Target, large ribosomal subunit protein uL23: MSSDPRDVLLAPVISEKSYGLLDQNKYTFLVPPESNKTQIKIAVEKVFNVRVLDVNTINRQGKRKRTRRGWGQRKNTKRAIVTVAPGDRIDIFGPPVS

Starting antibody Fv: VH: EVQLVESGGGLIQPGGSLRLSCAASGFTFDIYPMSWVRQAPGKGLEWVSVIYLLGGTSYADSVKGRFTISRDNSKNTLYLQMSSLRAEDTAVYYCARRPFTWLDYWGQGTMVTVSS VL: DIQMTQSPFTLSASVGDRVTITCRASQSVRNRVNWYQQKPGKAPKLLIYATDILESGVPSRFSGSESGTDFTLTISSLQPEDFATYYCQQNNKLPSTFGQGTKVEIK

Folding the sequences together gives this model.
């Protein structure tokens, strides 16, 4: 079984909401729908060597759409909001506000 | 297939300027920090600069104030504007993708030679 | 700045040998050490990130480890395609810094 953190941490989520959470040391990632909070915590702590205090997940059901053969459904997605302990940070979004 | 292709290198006199470009394809460019790394002939690797997702930048002390990293996400292109070039800036310049804290894909590099 | 002191500078080895390359950080870099392989005339290639995680497609004969501020790249059984120059990199603090490189040559 691959334990590669890139199988769990698919992409950062960049939005007005996720940007606002950076001030609270909270980081939002796209994760596989089948992942759980423990897997996400382990992946973040291994990749970034930070202490994770909390993981909140948001499941998003794919919207139905019309196709030539009837209804189809877009792929489900899952997002994780990861809270990192004070003194640690994840730097891919940029330097901290001083 | 992830590809990074640098261009814009060449021979330039000291004090001159060049702009390097790095064309990206095969991935969603705007969700990755990007870096420049250089290698002088026969020497090791030296980190030059990074640009982060929200536009923040950082530079090695040796180039700070002379080089500017930028990106155009609509063109999937990373830039390095170099000015006040010195002989010690002579190197192959690589662009590299930075998913988190490592550089997973590198271009083949473009050579900059600064010589009288 | 954090210095990454890589040793040895040059290493002669035969196919099948166990090869060990060490990189010492001048201060704590947590697990934020990466290893790259570079062949002549080519761009570097990521081998190991976050101290000990293999990049996709890298053979399992490569491994990474740490003890304090000493970081080690190990090739358990050297193959002909492994003759190259290897670099460590810390990316815990800016400026990011590389080791001087270790050239692995055929004996």
């Amino acid at each position: 079984m691959s334990s590669d953190p890139r199988d769990v941490l698919l992409a950062p989520v960049i939005s007005e909401k996720s940007y606002g959470l950076l001030d609270q040391n909270k980081y939002t990632f796209l994760v596989p729908p089948e992942s759980n909070k423990t897997q996400i915590k382990i992946a973040v702590e291994k990749v970034f060597n930070v202490r994770v205090l909390d993981v909140n997940t948001i499941n998003r059901q794919g919207k139905r759409k019309r196709t030539r053969r009837g209804w189809g459904q877009r792929k489900n997605t899952k997002r994780a909001i990861v809270t990192v302990a004070p003194g640690d940070r994840i730097d891919i979004f940029g330097p901290p506000v001083s | 297939e992830v590809q990074l292709v640098e261009s814009g290198g060449g021979l330039i006199q000291p004090g001159g300027s060049l702009r390097l470009s790095c064309a990206a394809s095969g991935f969603t460019f705007d969700i990755y920090p990007m870096s420049w790394v250089r290698q002088a002939p026969g020497k090791g690797l030296e980190w030059v600069s990074v640009i982060y997702l929200l536009g923040g930048t950082s530079y090695a002390d040796s180039v700070k104030g002379r080089f500017t990293i930028s990106r155009d996400n609509s063109k999937n292109t990373l830039y390095l504007q170099m000015s006040s070039l010195r002989a010690e800036d002579t190197a192959v310049y690589y662009c590299a993708r930075r998913p988190f804290t490592w550089l997973d894909y590198w271009g083949q590099g473009t050579m900059v030679t600064v010589s009288s | 700045d954090i210095q990454m002191t890589q040793s040895p500078f040059t290493l002669s080895a035969s196919v099948g040998d166990r090869v060990t390359i060490t990189c010492r950080a001048s201060q704590s870099v947590r697990n934020r050490v990466n290893w790259y392989q570079q062949k002549p005339g080519k761009a570097p290639k990521l081998l190991i990130y976050a101290t000990d995680i293999l990049e996709s497609g890298v053979p399992s004969r490569f491994s990474g480890s740490e003890s304090g501020t000493d970081f080690t790249l190990t090739i358990s059984s050297l193959q002909p395609e492994d003759f190259a120059t290897y670099y460590c990199q810390q990316n815990n603090k800016l400026p990011s810094t590389f080791g001087q490189g270790t050239k692995v040559e055929i004996k």

The site combined a largely hydrophobic patch (P12, I14, Y19, I92, F93) and neighbouring D91 with the stretch from E45 to N49 and the N-terminal D4, P5 and R6. Antibody residues are marked VH or VL and numbered sequentially along each chain; unmarked residues are the target's. All structures and binding effects here were computed predictions, not measurements. Each variant was made from the best design so far, called the reference.

## Variant 1: VH 53

L to W at VH position 53 replaced a CDR-H2 leucine that lay against P12, I14, I92 and F93 and shared a backbone hydrogen bond with I92. Against the reference, the variant lost heavily on predicted affinity. No reliable pose emerged; the indole was probably too large for this snug spot.

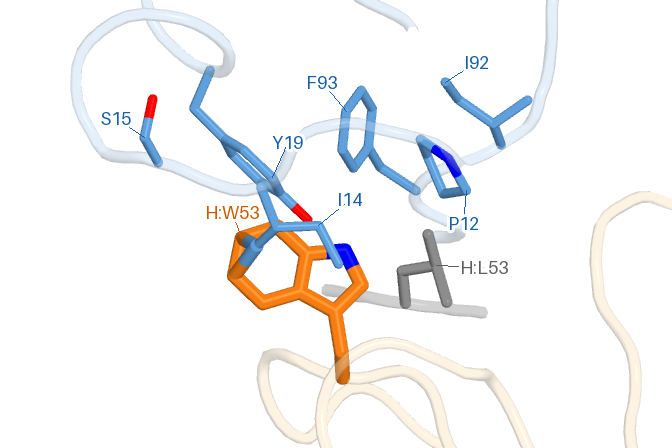
L to W at VH position 53 near P12, I14, I92 and F93, with the old side chain gray, the new one orange and target residues blue. Only one of the repeated predictions is pictured each time, with dashes for its possible hydrogen bonds; only those that persist from model to model count as bonds in the text.

## Variant 2: VL 31 and 52

N to H at VL position 31 came with D to I at VL position 52. The asparagine had touched N49 and hydrogen-bonded to the K46 backbone; the aspartate had formed a salt bridge with K46. The pair was predicted to weaken binding. The pose was uncertain, and either substitution could have been responsible.

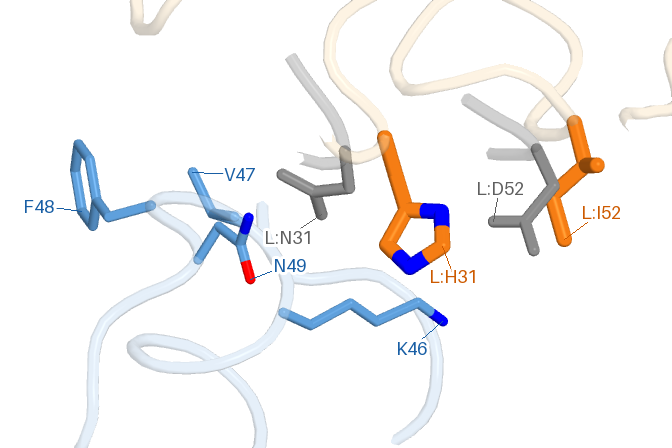
N to H at VL position 31 and D to I at VL position 52, near K46 and N49.

## Variant 3: VL 52 and 56

D to Y at VL position 52 replaced the partner of K46, while S to T at VL position 56 changed a residue that grazed R6. Predicted affinity was far lower than for the reference. Without a dependable pose, a bulky, uncharged ring beside K46 was only a possible cause.

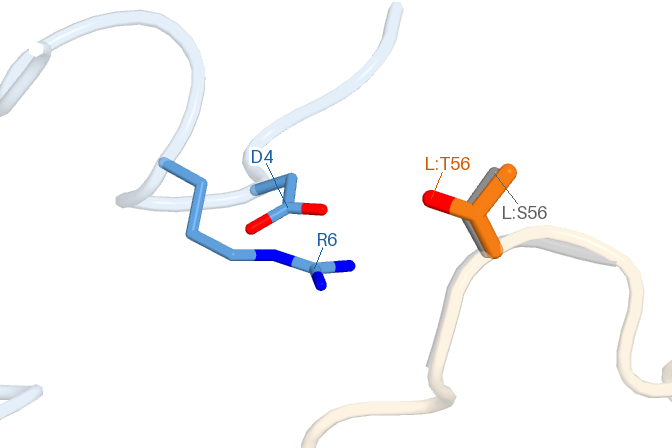
S to T at VL position 56 near D4 and R6, overlaid on the earlier pose.

## Variant 4: VL 31

N to R at VL position 31 changed only the CDR-L1 neighbour of K46 and N49. Modelled binding seemed weaker than for the reference. The complex could not be placed confidently. A third consecutive arginine, between VL R30 and VL R32, may have crowded positive charge near K46.

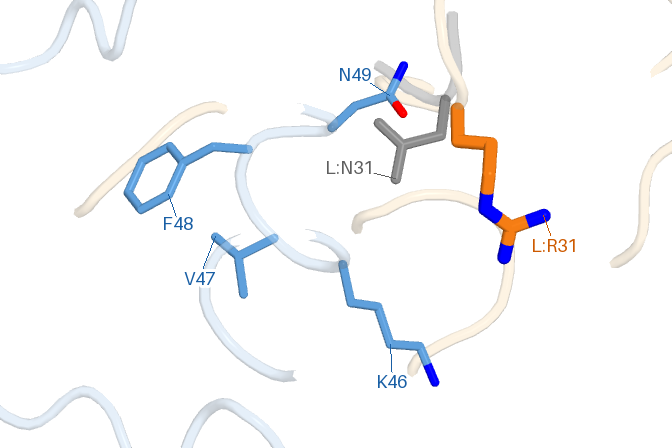
N to R at VL position 31, beside K46 through N49.

## Variant 5: VH 52 and 100

Y to F at VH position 52 accompanied F to L at VH position 100. The tyrosine had lain along D91 through P95, and the CDR-H3 phenylalanine against F29, V47, F48 and I92. Relative to the reference, the predicted interaction became much weaker. No trustworthy pose resulted. Leucine may have underfilled the hydrophobic site, though its effect was not isolated.

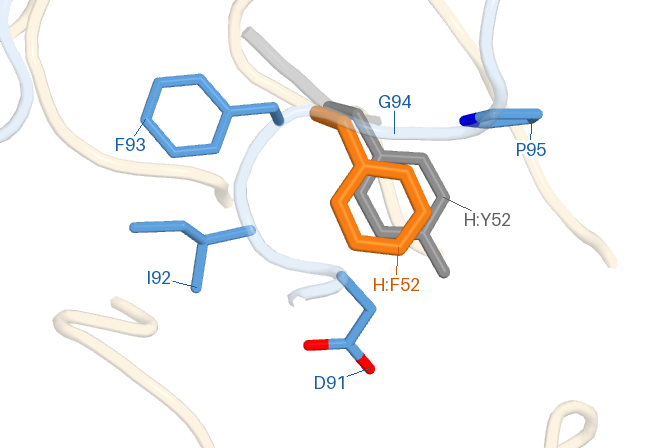
Y to F at VH position 52, beside D91 through P95.

## Variant 6: VH 52 and 100

Y to S at VH position 52 and F to Y at VH position 100 altered the rings against the D91 loop and F48, respectively. The result was a predicted affinity loss, with no convincing pose. Removing a broad ring or pushing a hydroxyl among nonpolar residues could each have hurt.

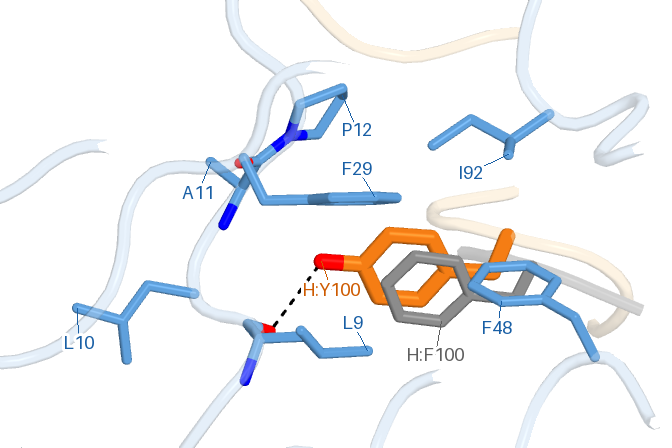
F to Y at VH position 100, near L9, F29, F48 and I92.

## Variant 7: VH 54 and VL 53

L to F at VH position 54 came with I to F at VL position 53. The leucine had touched Y19 and made a backbone hydrogen bond with F93; the isoleucine had rested on P5 and K46. The variant won on predicted affinity and became the reference.

VH F54 reached I14, Y19, L22 and F93, while VL F53 kept the same partners. The backbone bond and the VL D52 salt bridge dropped out. Wider hydrophobic coverage by VH F54 was a plausible but unisolated cause.

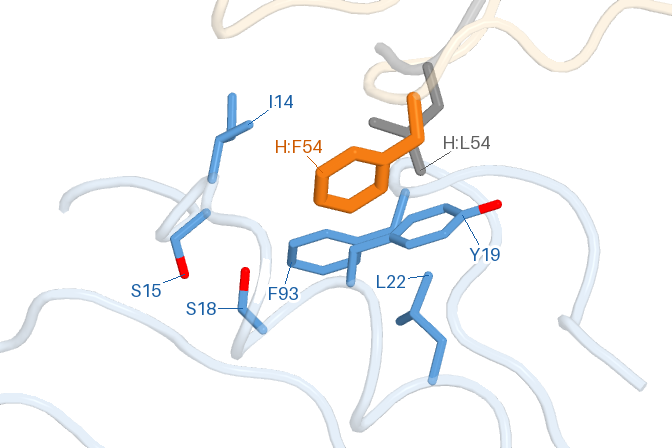
L to F at VH position 54, near I14, Y19, L22 and F93.

## Variant 8: VL 49 and 53

Y to R at VL position 49 replaced a framework hydrogen-bond partner of D4, and F to L at VL position 53 replaced the ring on P5 and K46. The pair was predicted to weaken binding. VL R49 found no lasting partner, VL L53 only brushed K46, and VH W102 left V47, suggesting that this edge had loosened.

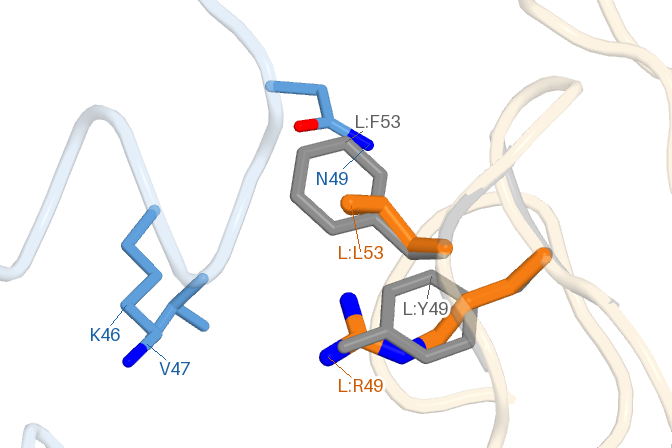
Y to R at VL position 49 and F to L at VL position 53, near K46, V47 and N49, with the old binder overlaid on the new pose.

## Variant 9: VL 53

F to K at VL position 53 changed only the CDR-L2 residue covering P5 and K46. Predicted affinity was lower than for the reference. Like leucine, the lysine missed P5 and scarcely met K46. Lost packing probably mattered, perhaps compounded by charge repulsion.

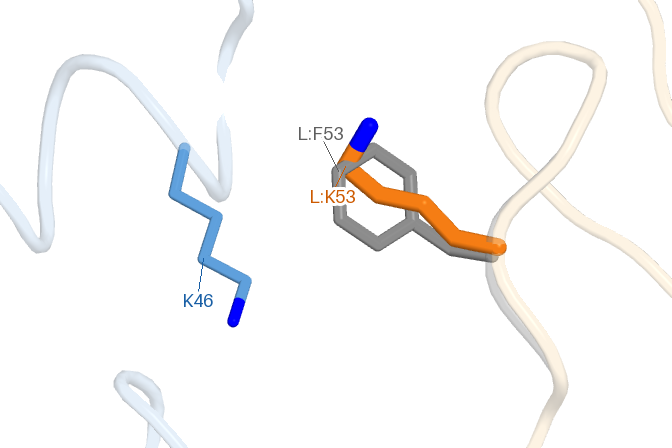
F to K at VL position 53 near K46, with the old binder overlaid on the new pose.

## Variant 10: VH 52

Y to W at VH position 52 enlarged the ring lying on D91, I92, G94 and P95. Modelled binding seemed stronger, and this variant became the reference. The indole retained all but P95, while VH F100 traded I92 for L9. The contacts did not explain the gain, though a broader flat face may have suited the loop.

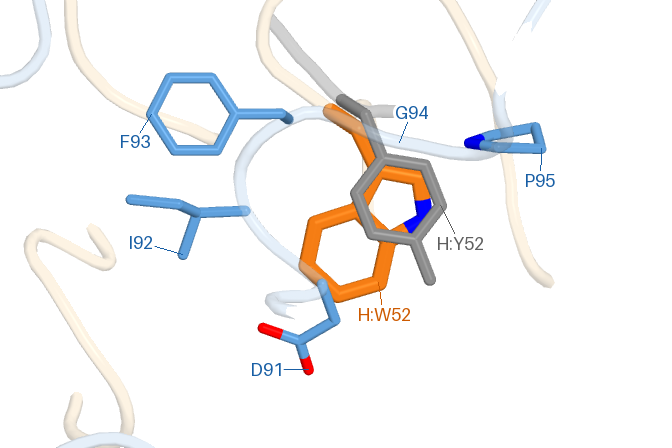
Y to W at VH position 52, beside D91 through P95.

## Variant 11: VH 31

I to L at VH position 31 reshaped a CDR-H1 residue touching P12. The predicted interaction was about as strong as the reference's, and the substitution was not kept. Leucine touched I14 instead, apparently an even exchange of hydrophobic contacts.

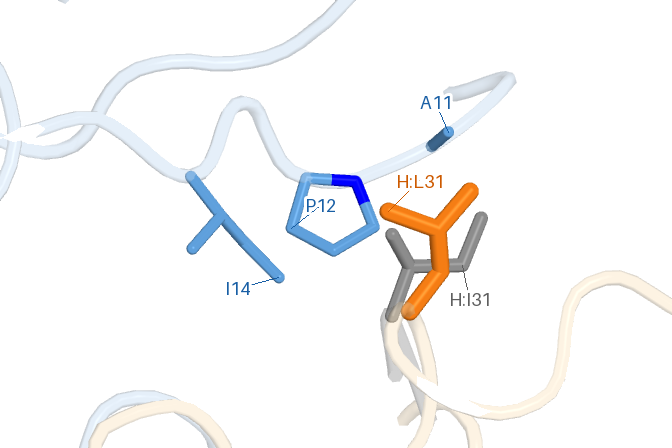
I to L at VH position 31, near A11, P12 and I14.

## Variant 12: VH 53 and 100

L to A at VH position 53 shortened the residue against P12, I14, I92 and F93; F to V at VH position 100 shortened the one against L9, V47 and F48. The result was a large predicted affinity loss. No reliable pose formed, possibly because one or both hydrophobic sites were left underfilled.

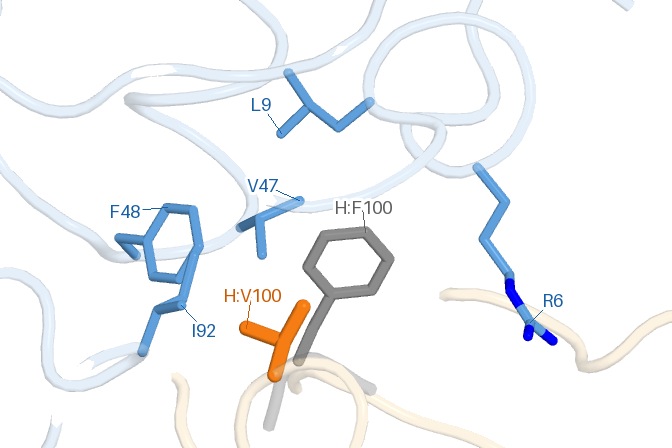
F to V at VH position 100, near L9, V47, F48 and I92.

## Variant 13: VL 30

R to V at VL position 30 replaced an arginine that touched and hydrogen-bonded to N49. The variant won on predicted affinity and became the reference. The valine made no persistent contact and VL N31 lost its bond to K46, but VH T101 settled against F48. The benefit may have been indirect, through less bulk or positive charge.

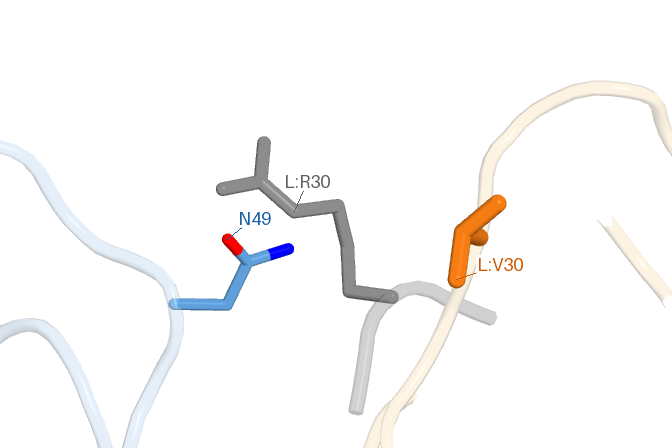
R to V at VL position 30, near N49.

## Variant 14: VL 31 and 53

N to L at VL position 31 replaced a residue by then without stable contacts. F to I at VL position 53 restored the original residue where the ring had touched D4, P5 and K46. The pair was predicted to strengthen binding, and both were carried forward.

VL L31 grazed N49 and VL I53 held P5 and K46. VL V30 gained a backbone hydrogen bond to N49 and VH I31 reached I14, although VL R32 approached the like-charged K46. The interface may have reseated; neither substitution could be credited alone.

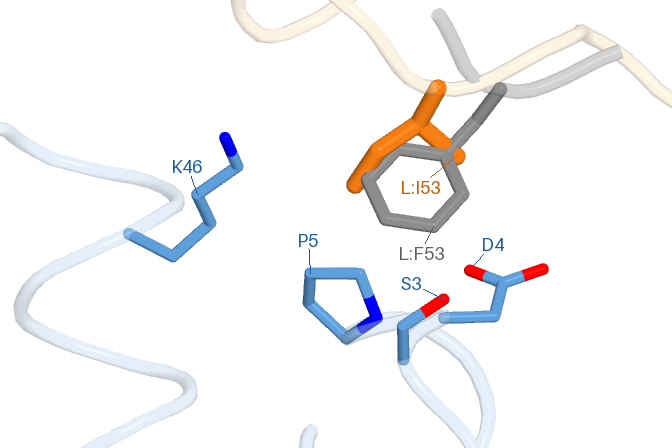
F to I at VL position 53, near D4, P5 and K46.

## Variant 15: VL 92

N to S at VL position 92 shortened a CDR-L3 residue in faint contact with N49. Predicted affinity was similar, so the reference stayed. The serine had no regular partner, suggesting that the contact had contributed little.

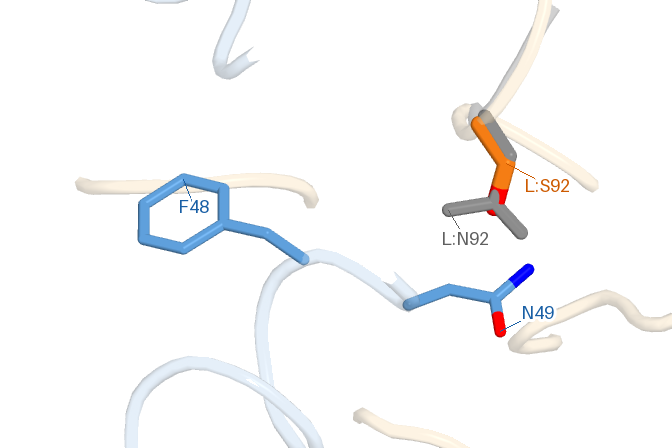
N to S at VL position 92, near F48 and N49.

## Variant 16: VH 52

W to N at VH position 52 replaced the indole, then lying on D91, I92, G94 and P95. Modelled binding seemed weaker than for the reference. The asparagine hydrogen-bonded to the D91 backbone and touched I92 and G94, and VH F100 regained I92. These contacts apparently could not replace the broad ring.

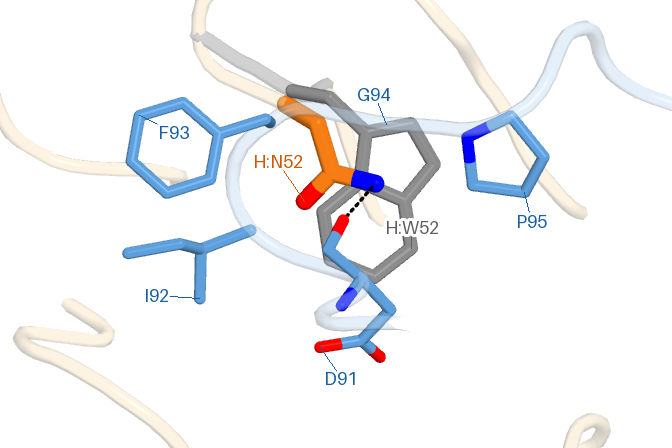
W to N at VH position 52, beside D91 through P95.

## What the predictions favored

The best design was variant 14: VH: EVQLVESGGGLIQPGGSLRLSCAASGFTFDIYPMSWVRQAPGKGLEWVSVIWLFGGTSYADSVKGRFTISRDNSKNTLYLQMSSLRAEDTAVYYCARRPFTWLDYWGQGTMVTVSS VL: DIQMTQSPFTLSASVGDRVTITCRASQSVVLRVNWYQQKPGKAPKLLIYATDILESGVPSRFSGSESGTDFTLTISSLQPEDFATYYCQQNNKLPSTFGQGTKVEIK

It carried VH W52, VH F54, VL V30 and VL L31, had a confidently modelled interface, and was predicted to bind far better than the start.

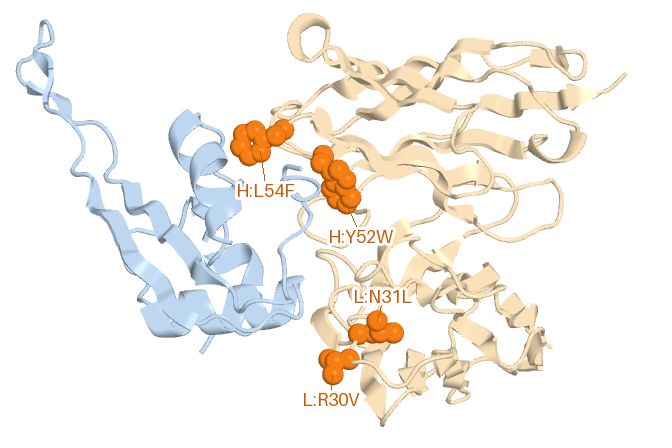
The final complex, with the target pale blue, the binder pale orange and side chains differing from the start as orange spheres.

The predictions favored a hydrophobic VH core: tryptophan at 52 along the D91 loop, leucine at 53 against I14, I92 and F93, and phenylalanines at 54 near Y19 and at 100 near F48. Untested VH R98 and VH W102 met D91 and R6, respectively.

On VL, they favored valine at 30, isoleucine or phenylalanine at 53 over P5, and, less certainly, leucine at 31. VL Y49 hydrogen-bonded to D4 and R6, while VL D52 and VL E55 paired with K46 and R6.

They disfavored tryptophan at VH 53, asparagine at VH 52, and added positive charge at VL 31 or 53. Every variant replacing VH F100, VL Y49 or VL D52 also fared worse, though always alongside a second substitution.